The target is a nucleotidyltransferase family protein from Sporolactobacillus.

Target sequence: MRRLETEEDILAFIENDEELMKILALIRELDLSDSWLCAGLLRSRIWDNQSGFSFKTPVHDVDVVYFDQQLINYDYEQEIQTLLKTKEPAYNWEVKNEARMHVHHPGSPRYISTTDAISKFPETVTAIGARLNTNDQVILTAPHGVEDLLTLTVRPTPSAKETEERMKVYKKRVGQKDWGTVWPSIKLLMD

Starting minibinder sequence: NPNMTEPERLQVEYEEVLEDPALLKMFKGMLAENGVEFTPGTSLEDPEIYKLFKDFMDYWMHR

The two are predicted to dock like this:
Amino acid sequence: MRRLETEEDILAFIENDEELMKILALIRELDLSDSWLCAGLLRSRIWDNQSGFSFKTPVHDVDVVYFDQQLINYDYEQEIQTLLKTKEPAYNWEVKNEARMHVHHPGSPRYISTTDAISKFPETVTAIGARLNTNDQVILTAPHGVEDLLTLTVRPTPSAKETEERMKVYKKRVGQKDWGTVWPSIKLLMD
Amino acid sequence: NPNMTEPERLQVEYEEVLEDPALLKMFKGMLAENGVEFTPGTSLEDPEIYKLFKDFMDYWMHR
């Protein structure tokens, strides 16, 4: 596989990946409001390519996010997870309505869209999402751009840097993930 | 760990969070946002706590 250098290269990469396209089509079929495949699966498949691997590293978790202020219902999210598990039992599906996922102190703003929630994930390389439009074209959301993802640079998002507690969580998270063992070109930034 | 059930994995993680001041502070904040007070008796045996803790870990640690 050729090294990806641009967002357009990422789009073409996803459109040529049968696993990712199957997952995106399933998510599109659900017709959830402002819905995206996000985070770990996308990050891992791009890092597999950028590392020159001829194989796919194991990924079990598939993260699906959407934004619907009119239908905040935990049991509905679980029903969607169960449906997806029936259709593709090899994955651990995680479905979250980001309209309810604010975890900040009282008075902090709620998210205004799925991309807003994605922008506040702990790392810029994690803050990415993809969806499939009605014409089988991949649409990407990358609120912090794609450069860190393409260069295997692990960096906290601005949101992760806002408090000492969030930065400590970022550091604990990246330590536990141990991404450099899987992808040796990882550059970890702690500030 | 692929050999652990979700409840078993979350229980191990919960015990780790209780020993991590930054994670614990953030989890208490999330509980308070949902109208729940953290106490020494708070445990994952309560289905409401289980659900909130799973959301917390899914957001901050698992993605």

All structures and outcomes here are computed rather than measured, so every statement about binding is a prediction from a modelled interface.

The first step is K25V, in the binder's second helix, where the lysine packs against target E165 and forms a salt bridge with it. This variant is predicted to bind about as well as the starting design, which remains the baseline. Valine keeps the packing without the salt bridge, suggesting that this charge pair contributes little.

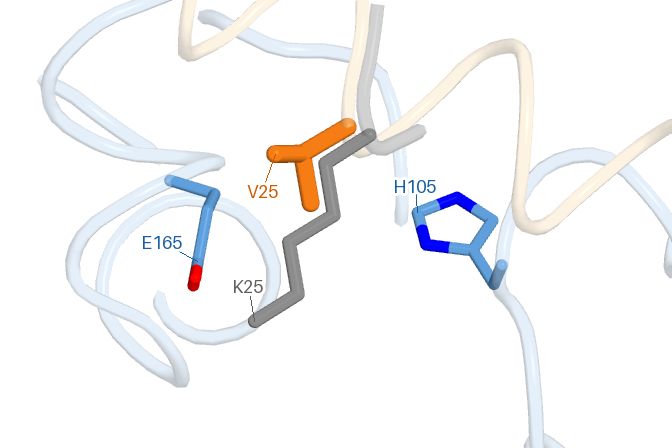
K25V is shown with the old side chain in gray, the new one in orange, and target H105 and E165 in blue. These views use one predicted model apiece and draw its polar contacts as dashes; the text counts only contacts that most of the models share.

The next step, R63L, changes the binder's C-terminal residue. The arginine forms a salt bridge with target E98, rests on F121 and hydrogen-bonds through its backbone to R173 and K177. The prediction places R63L above the baseline, and the change is carried forward. Leucine loses the salt bridge but keeps the other contacts, adding packing on target A39 and D63 and a backbone hydrogen bond to R43. In this design, the closer fit may outweigh the lost charge pair.

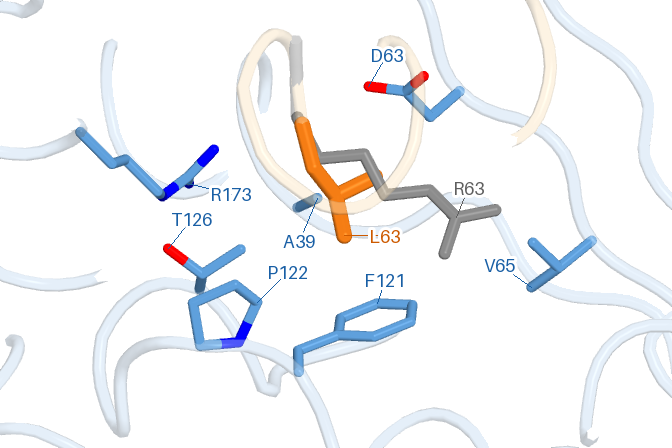
R63L is shown with target A39, D63, V65, F121, P122, T126 and R173.

A22S, E33K, D55L and L63Y are then tried together. In the second helix, A22 lies against target E165 and K168, while E33 contacts V103, P106 and the G107 backbone. In the third, D55 pairs with target K96 and R100 and touches M101. L63 has the contacts just described. Predicted binding after these changes is greatly reduced. L55 cannot form either salt bridge, K33 shifts to target H102 and S108, and Y63 loses the bond to R43. Removing acids beside a basic patch is a plausible cost, but no single change can be blamed.

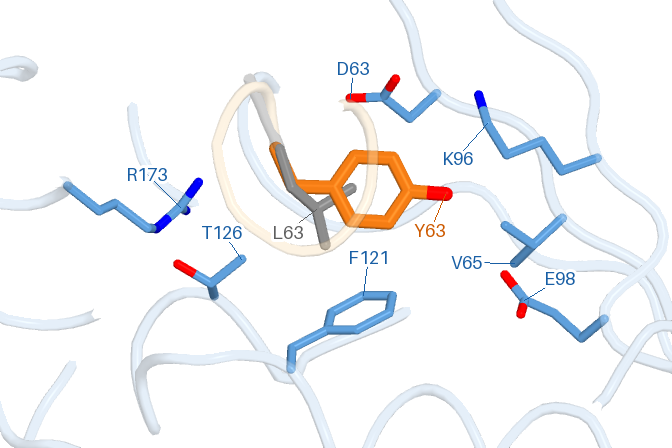
L63Y is shown with target D63, V65, K96, E98, F121, T126 and R173.

K51R replaces a third-helix lysine that packs on target Y74. Modelled binding holds steady, and the baseline stays. Arginine keeps that packing but brings its charge near target R100, and binder W60 loses contact with H104. Either long, basic side chain seems adequate here.

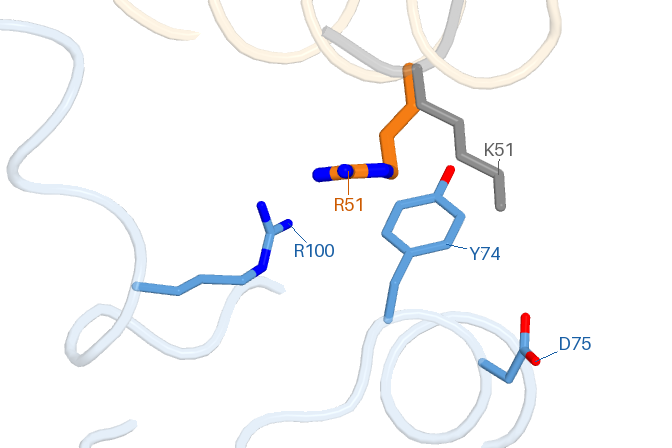
K51R is shown with target Y74, D75 and R100.

D55N alters the aspartate that pairs with target K96 and R100 and packs on M101. With D55N in place, the binder is predicted to underperform the baseline. Asparagine still touches M101 and gains a backbone hydrogen bond to target H104, but both salt bridges disappear. Because the two side chains are nearly the same size, the missing charge is the likely cause.

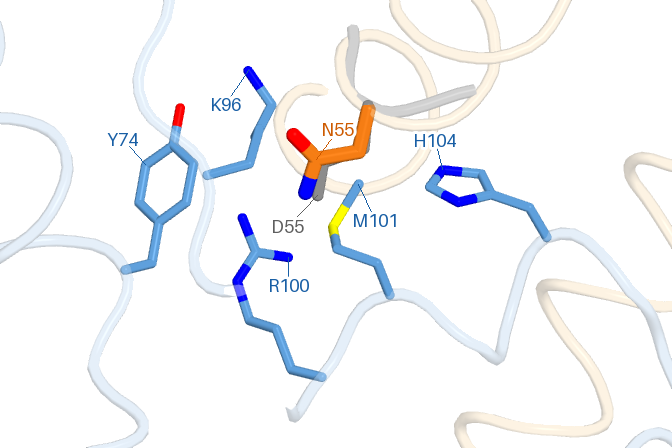
D55N is shown with target Y74, K96, R100, M101 and H104.

D55E lengthens the same aspartate, the partner of target K96 and R100, by one carbon. The variant is expected to bind about as well as the baseline, so D55 stays. Glutamate keeps the R100 salt bridge and packs on K96, although it approaches the like-charged target E77 and binder D58 loses its own K96 contacts. An acid that reaches R100 appears to be enough.

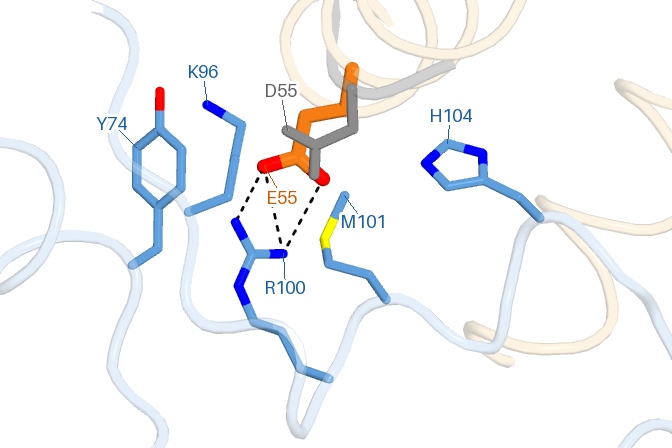
D55E is shown with target Y74, K96, R100, M101 and H104.

D55Q puts a glutamine in place of that aspartate between target K96, R100 and M101. The model ranks it far below the baseline. Glutamine packs on target Y74 and hydrogen-bonds to R100 but forms no salt bridge, and several second-helix contacts shift. Both amides fare worse than both acids, which points to a need for negative charge. The rearrangement may explain why glutamine costs more than asparagine.

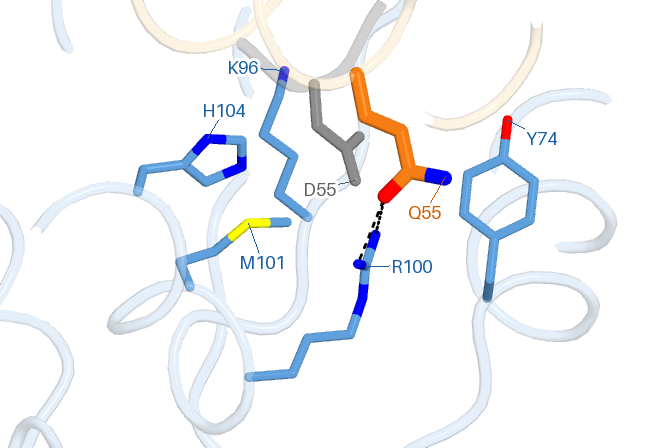
D55Q is shown with target Y74, K96, R100, M101 and H104.

The following step combines K25R, K51M, D58R and L63E. Binder K25 pairs with target E165, K51 rests on Y74, D58 pairs with K96 close to E94, and L63 packs on A39, D63 and F121. Predicted binding falls sharply, and the set is dropped. R25 and M51 preserve the old contacts, while R58 switches to target E94, which binder K54 no longer pairs with. E63 places an acid beside target D63 and loses F121 and the bonds to R43 and K177. Repulsion there is a likely contributor, though it is not isolated.

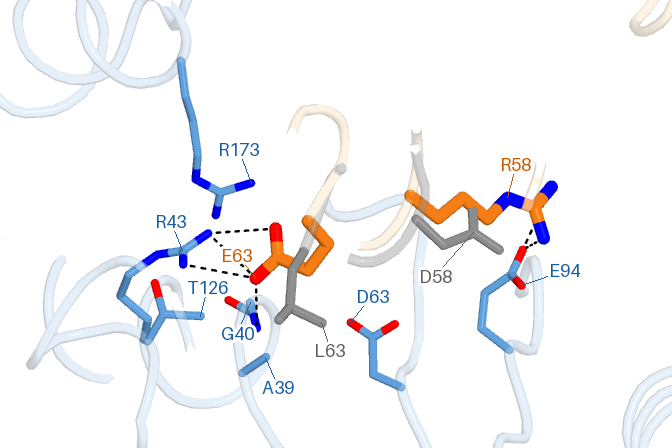
L63E and D58R are shown with target A39, G40, R43, D63, E94, T126 and R173.

Y59V changes a third-helix tyrosine that, in the baseline, packs on target H104, H105 and F121 and hydrogen-bonds to H105 and the K120 backbone. The computed verdict is improved binding, and this variant becomes the baseline. Valine touches only H104, so the contacts do not explain the gain. The bulky ring may have kept the helix from settling comfortably.

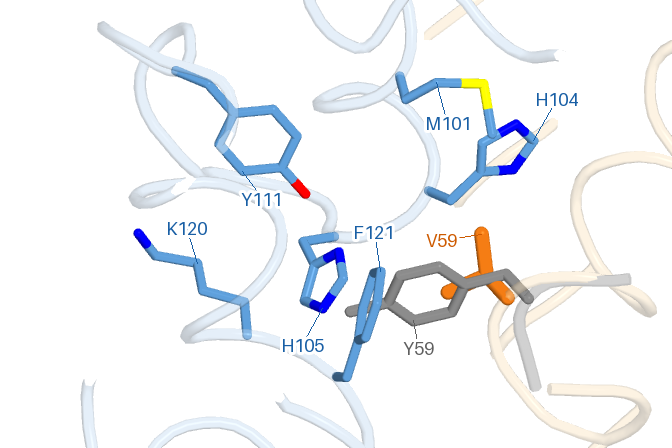
Y59V is shown with target M101, H104, H105, Y111, K120 and F121.

N34I, V59I, M61E and L63E come next as a group. Binder N34 grazes target V103, V59 rests on H104, and M61 packs on K172 and R173. L63 now lies against target D63, F121 and T126. With these changes, the binder is predicted to fall far short of the baseline. The model cannot place it reliably, so no new contacts can be described. L63E again belongs to a poorly ranked set, consistent with repulsion from target D63, but the other changes could also be responsible.

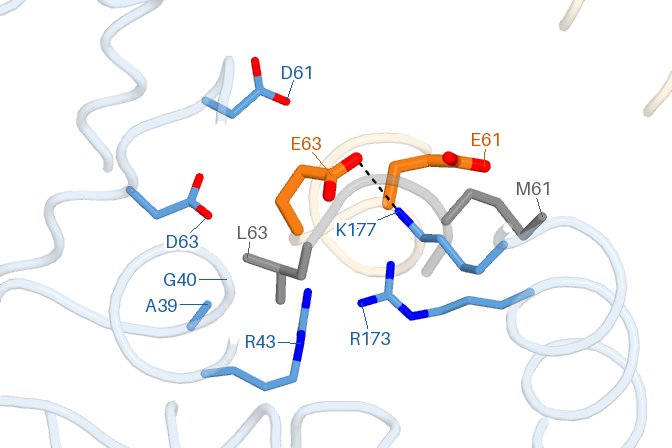
L63E and M61E are shown with target A39, G40, R43, D61, D63, R173 and K177.

L63R returns arginine to the terminus, replacing the leucine packed on target D63, F121 and T126. This variant is predicted to bind much like the baseline, which is kept. Arginine restores the E98 salt bridge and retains F121 and the backbone bonds to R173 and K177. Leucine's earlier advantage thus seems to depend on context: alongside V59, it already lacks its A39 and R43 contacts.

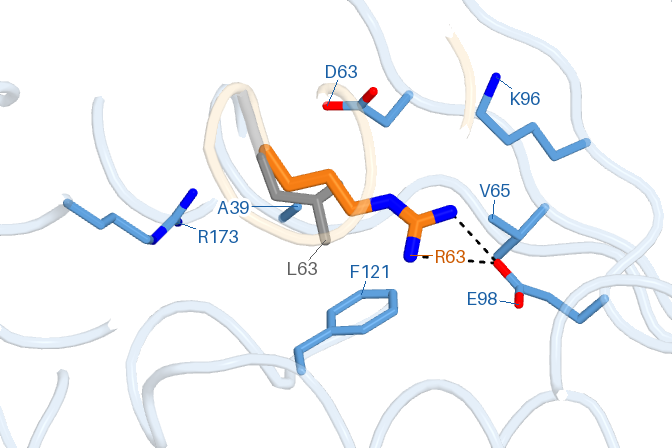
L63R is shown with target A39, D63, V65, K96, E98, F121 and R173.

Another step joins L63R with M4L, M26L and M30A. Binder M4, in the N-terminal loop, makes no lasting target contact. In the second helix, M26 packs on target E165, R166 and V169, and M30 on V103, while L63 still lies on D63, F121 and T126. The prediction puts this combination above the baseline, and all four changes are carried forward. L4 stays clear of the target, L26 keeps the methionine's partners, A30 touches H104, and R63 pairs with E98. Since L63R alone is neutral, the gain probably involves the methionine replacements, perhaps through a snugger second helix, but their shares cannot be separated.

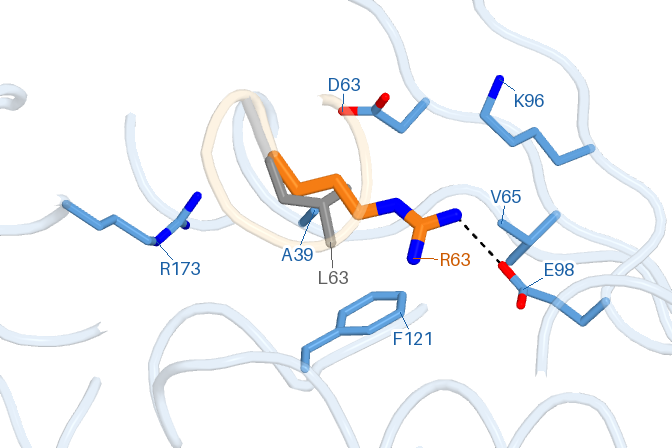
L63R is shown with target A39, D63, V65, K96, E98, F121 and R173.

L26E replaces the leucine now packed on target E165, R166 and V169. Modelled binding is reduced, and L26 stays. Glutamate only brushes those residues and forms no salt bridge with R166. Lost nonpolar packing and a charge close to E165 probably account for the decline.

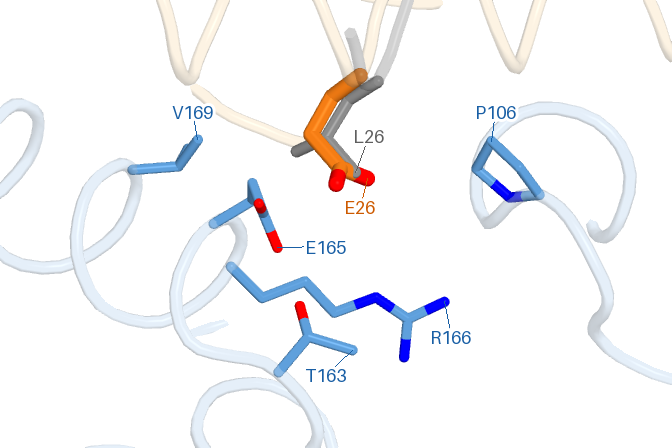
L26E is shown with target P106, T163, E165, R166 and V169.

E33A shortens the glutamate that contacts target V103 and P106 and hydrogen-bonds to the G107 backbone. Predicted binding is essentially unchanged, and the baseline stands. Alanine keeps only the V103 contact, so the reach toward the target loop appears dispensable.

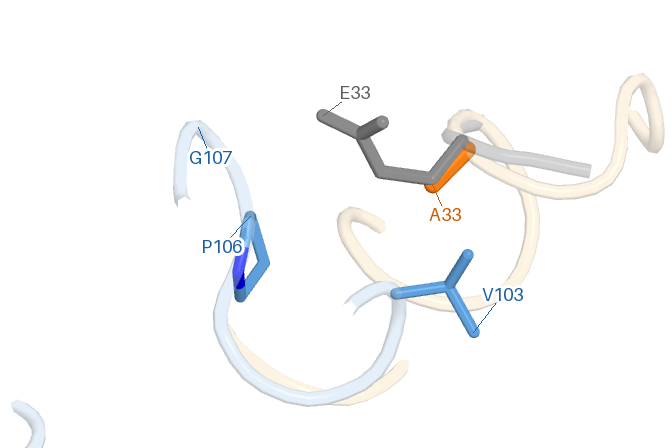
E33A is shown with target V103, P106 and G107.

D20Q, K25M, L52K and K54R are made together. Binder D20, in the loop before the second helix, pairs with target K172, and K25 with E165. In the third helix, L52 and K54 only skim target H104 and E94, respectively. The variant is predicted to match the baseline and is not adopted. Q20 and M25 give up their salt bridges, K52 stays marginal, and R54 gains a salt bridge to E94 and a hydrogen bond to Y74. These effects may cancel, or each may be small.

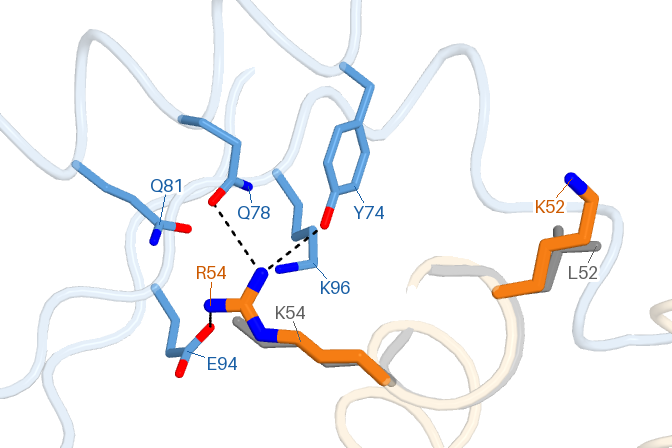
K54R and L52K are shown with target Y74, Q78, Q81, E94 and K96.

The best design overall carries M4L, M26L, M30A and Y59V, with position 63 back at arginine. It is predicted to bind far better than the start, with a confidently modelled interface.

Final sequence: NPNLTEPERLQVEYEEVLEDPALLKLFKGALAENGVEFTPGTSLEDPEIYKLFKDFMDVWMHR

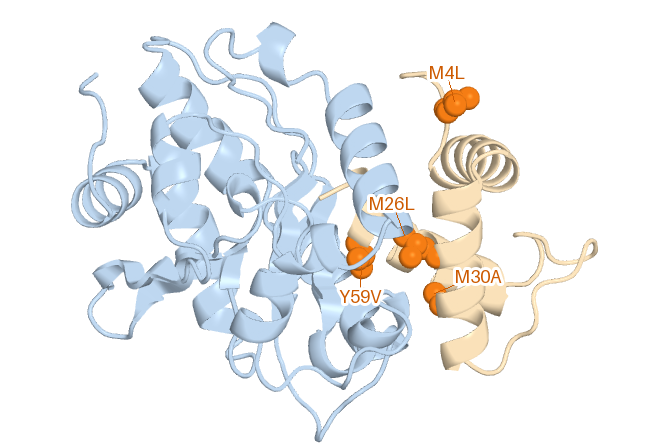
The final complex is shown with the target in pale blue, the binder in pale orange, and side chains that differ from the start as orange spheres.

For this target, the predictions favor an acid at binder position 55, facing target K96 and R100, and a nonpolar residue at 26, against E165, R166 and V169. They prefer valine to tyrosine at 59 and, less certainly, a small residue at 30, both beside target H104. Position 63 suits leucine or arginine, packed on target F121 with its backbone bonded to R173 and K177. Binder L23, D58, W60, M61 and H62 also support the modelled interface, although none is varied alone, while positions 25, 33 and 51 tolerate the single changes tried. The predictions argue against neutral amides at 55 and glutamate at 26 and, on evidence from combined changes only, against an acid at 63 beside the target's own D63.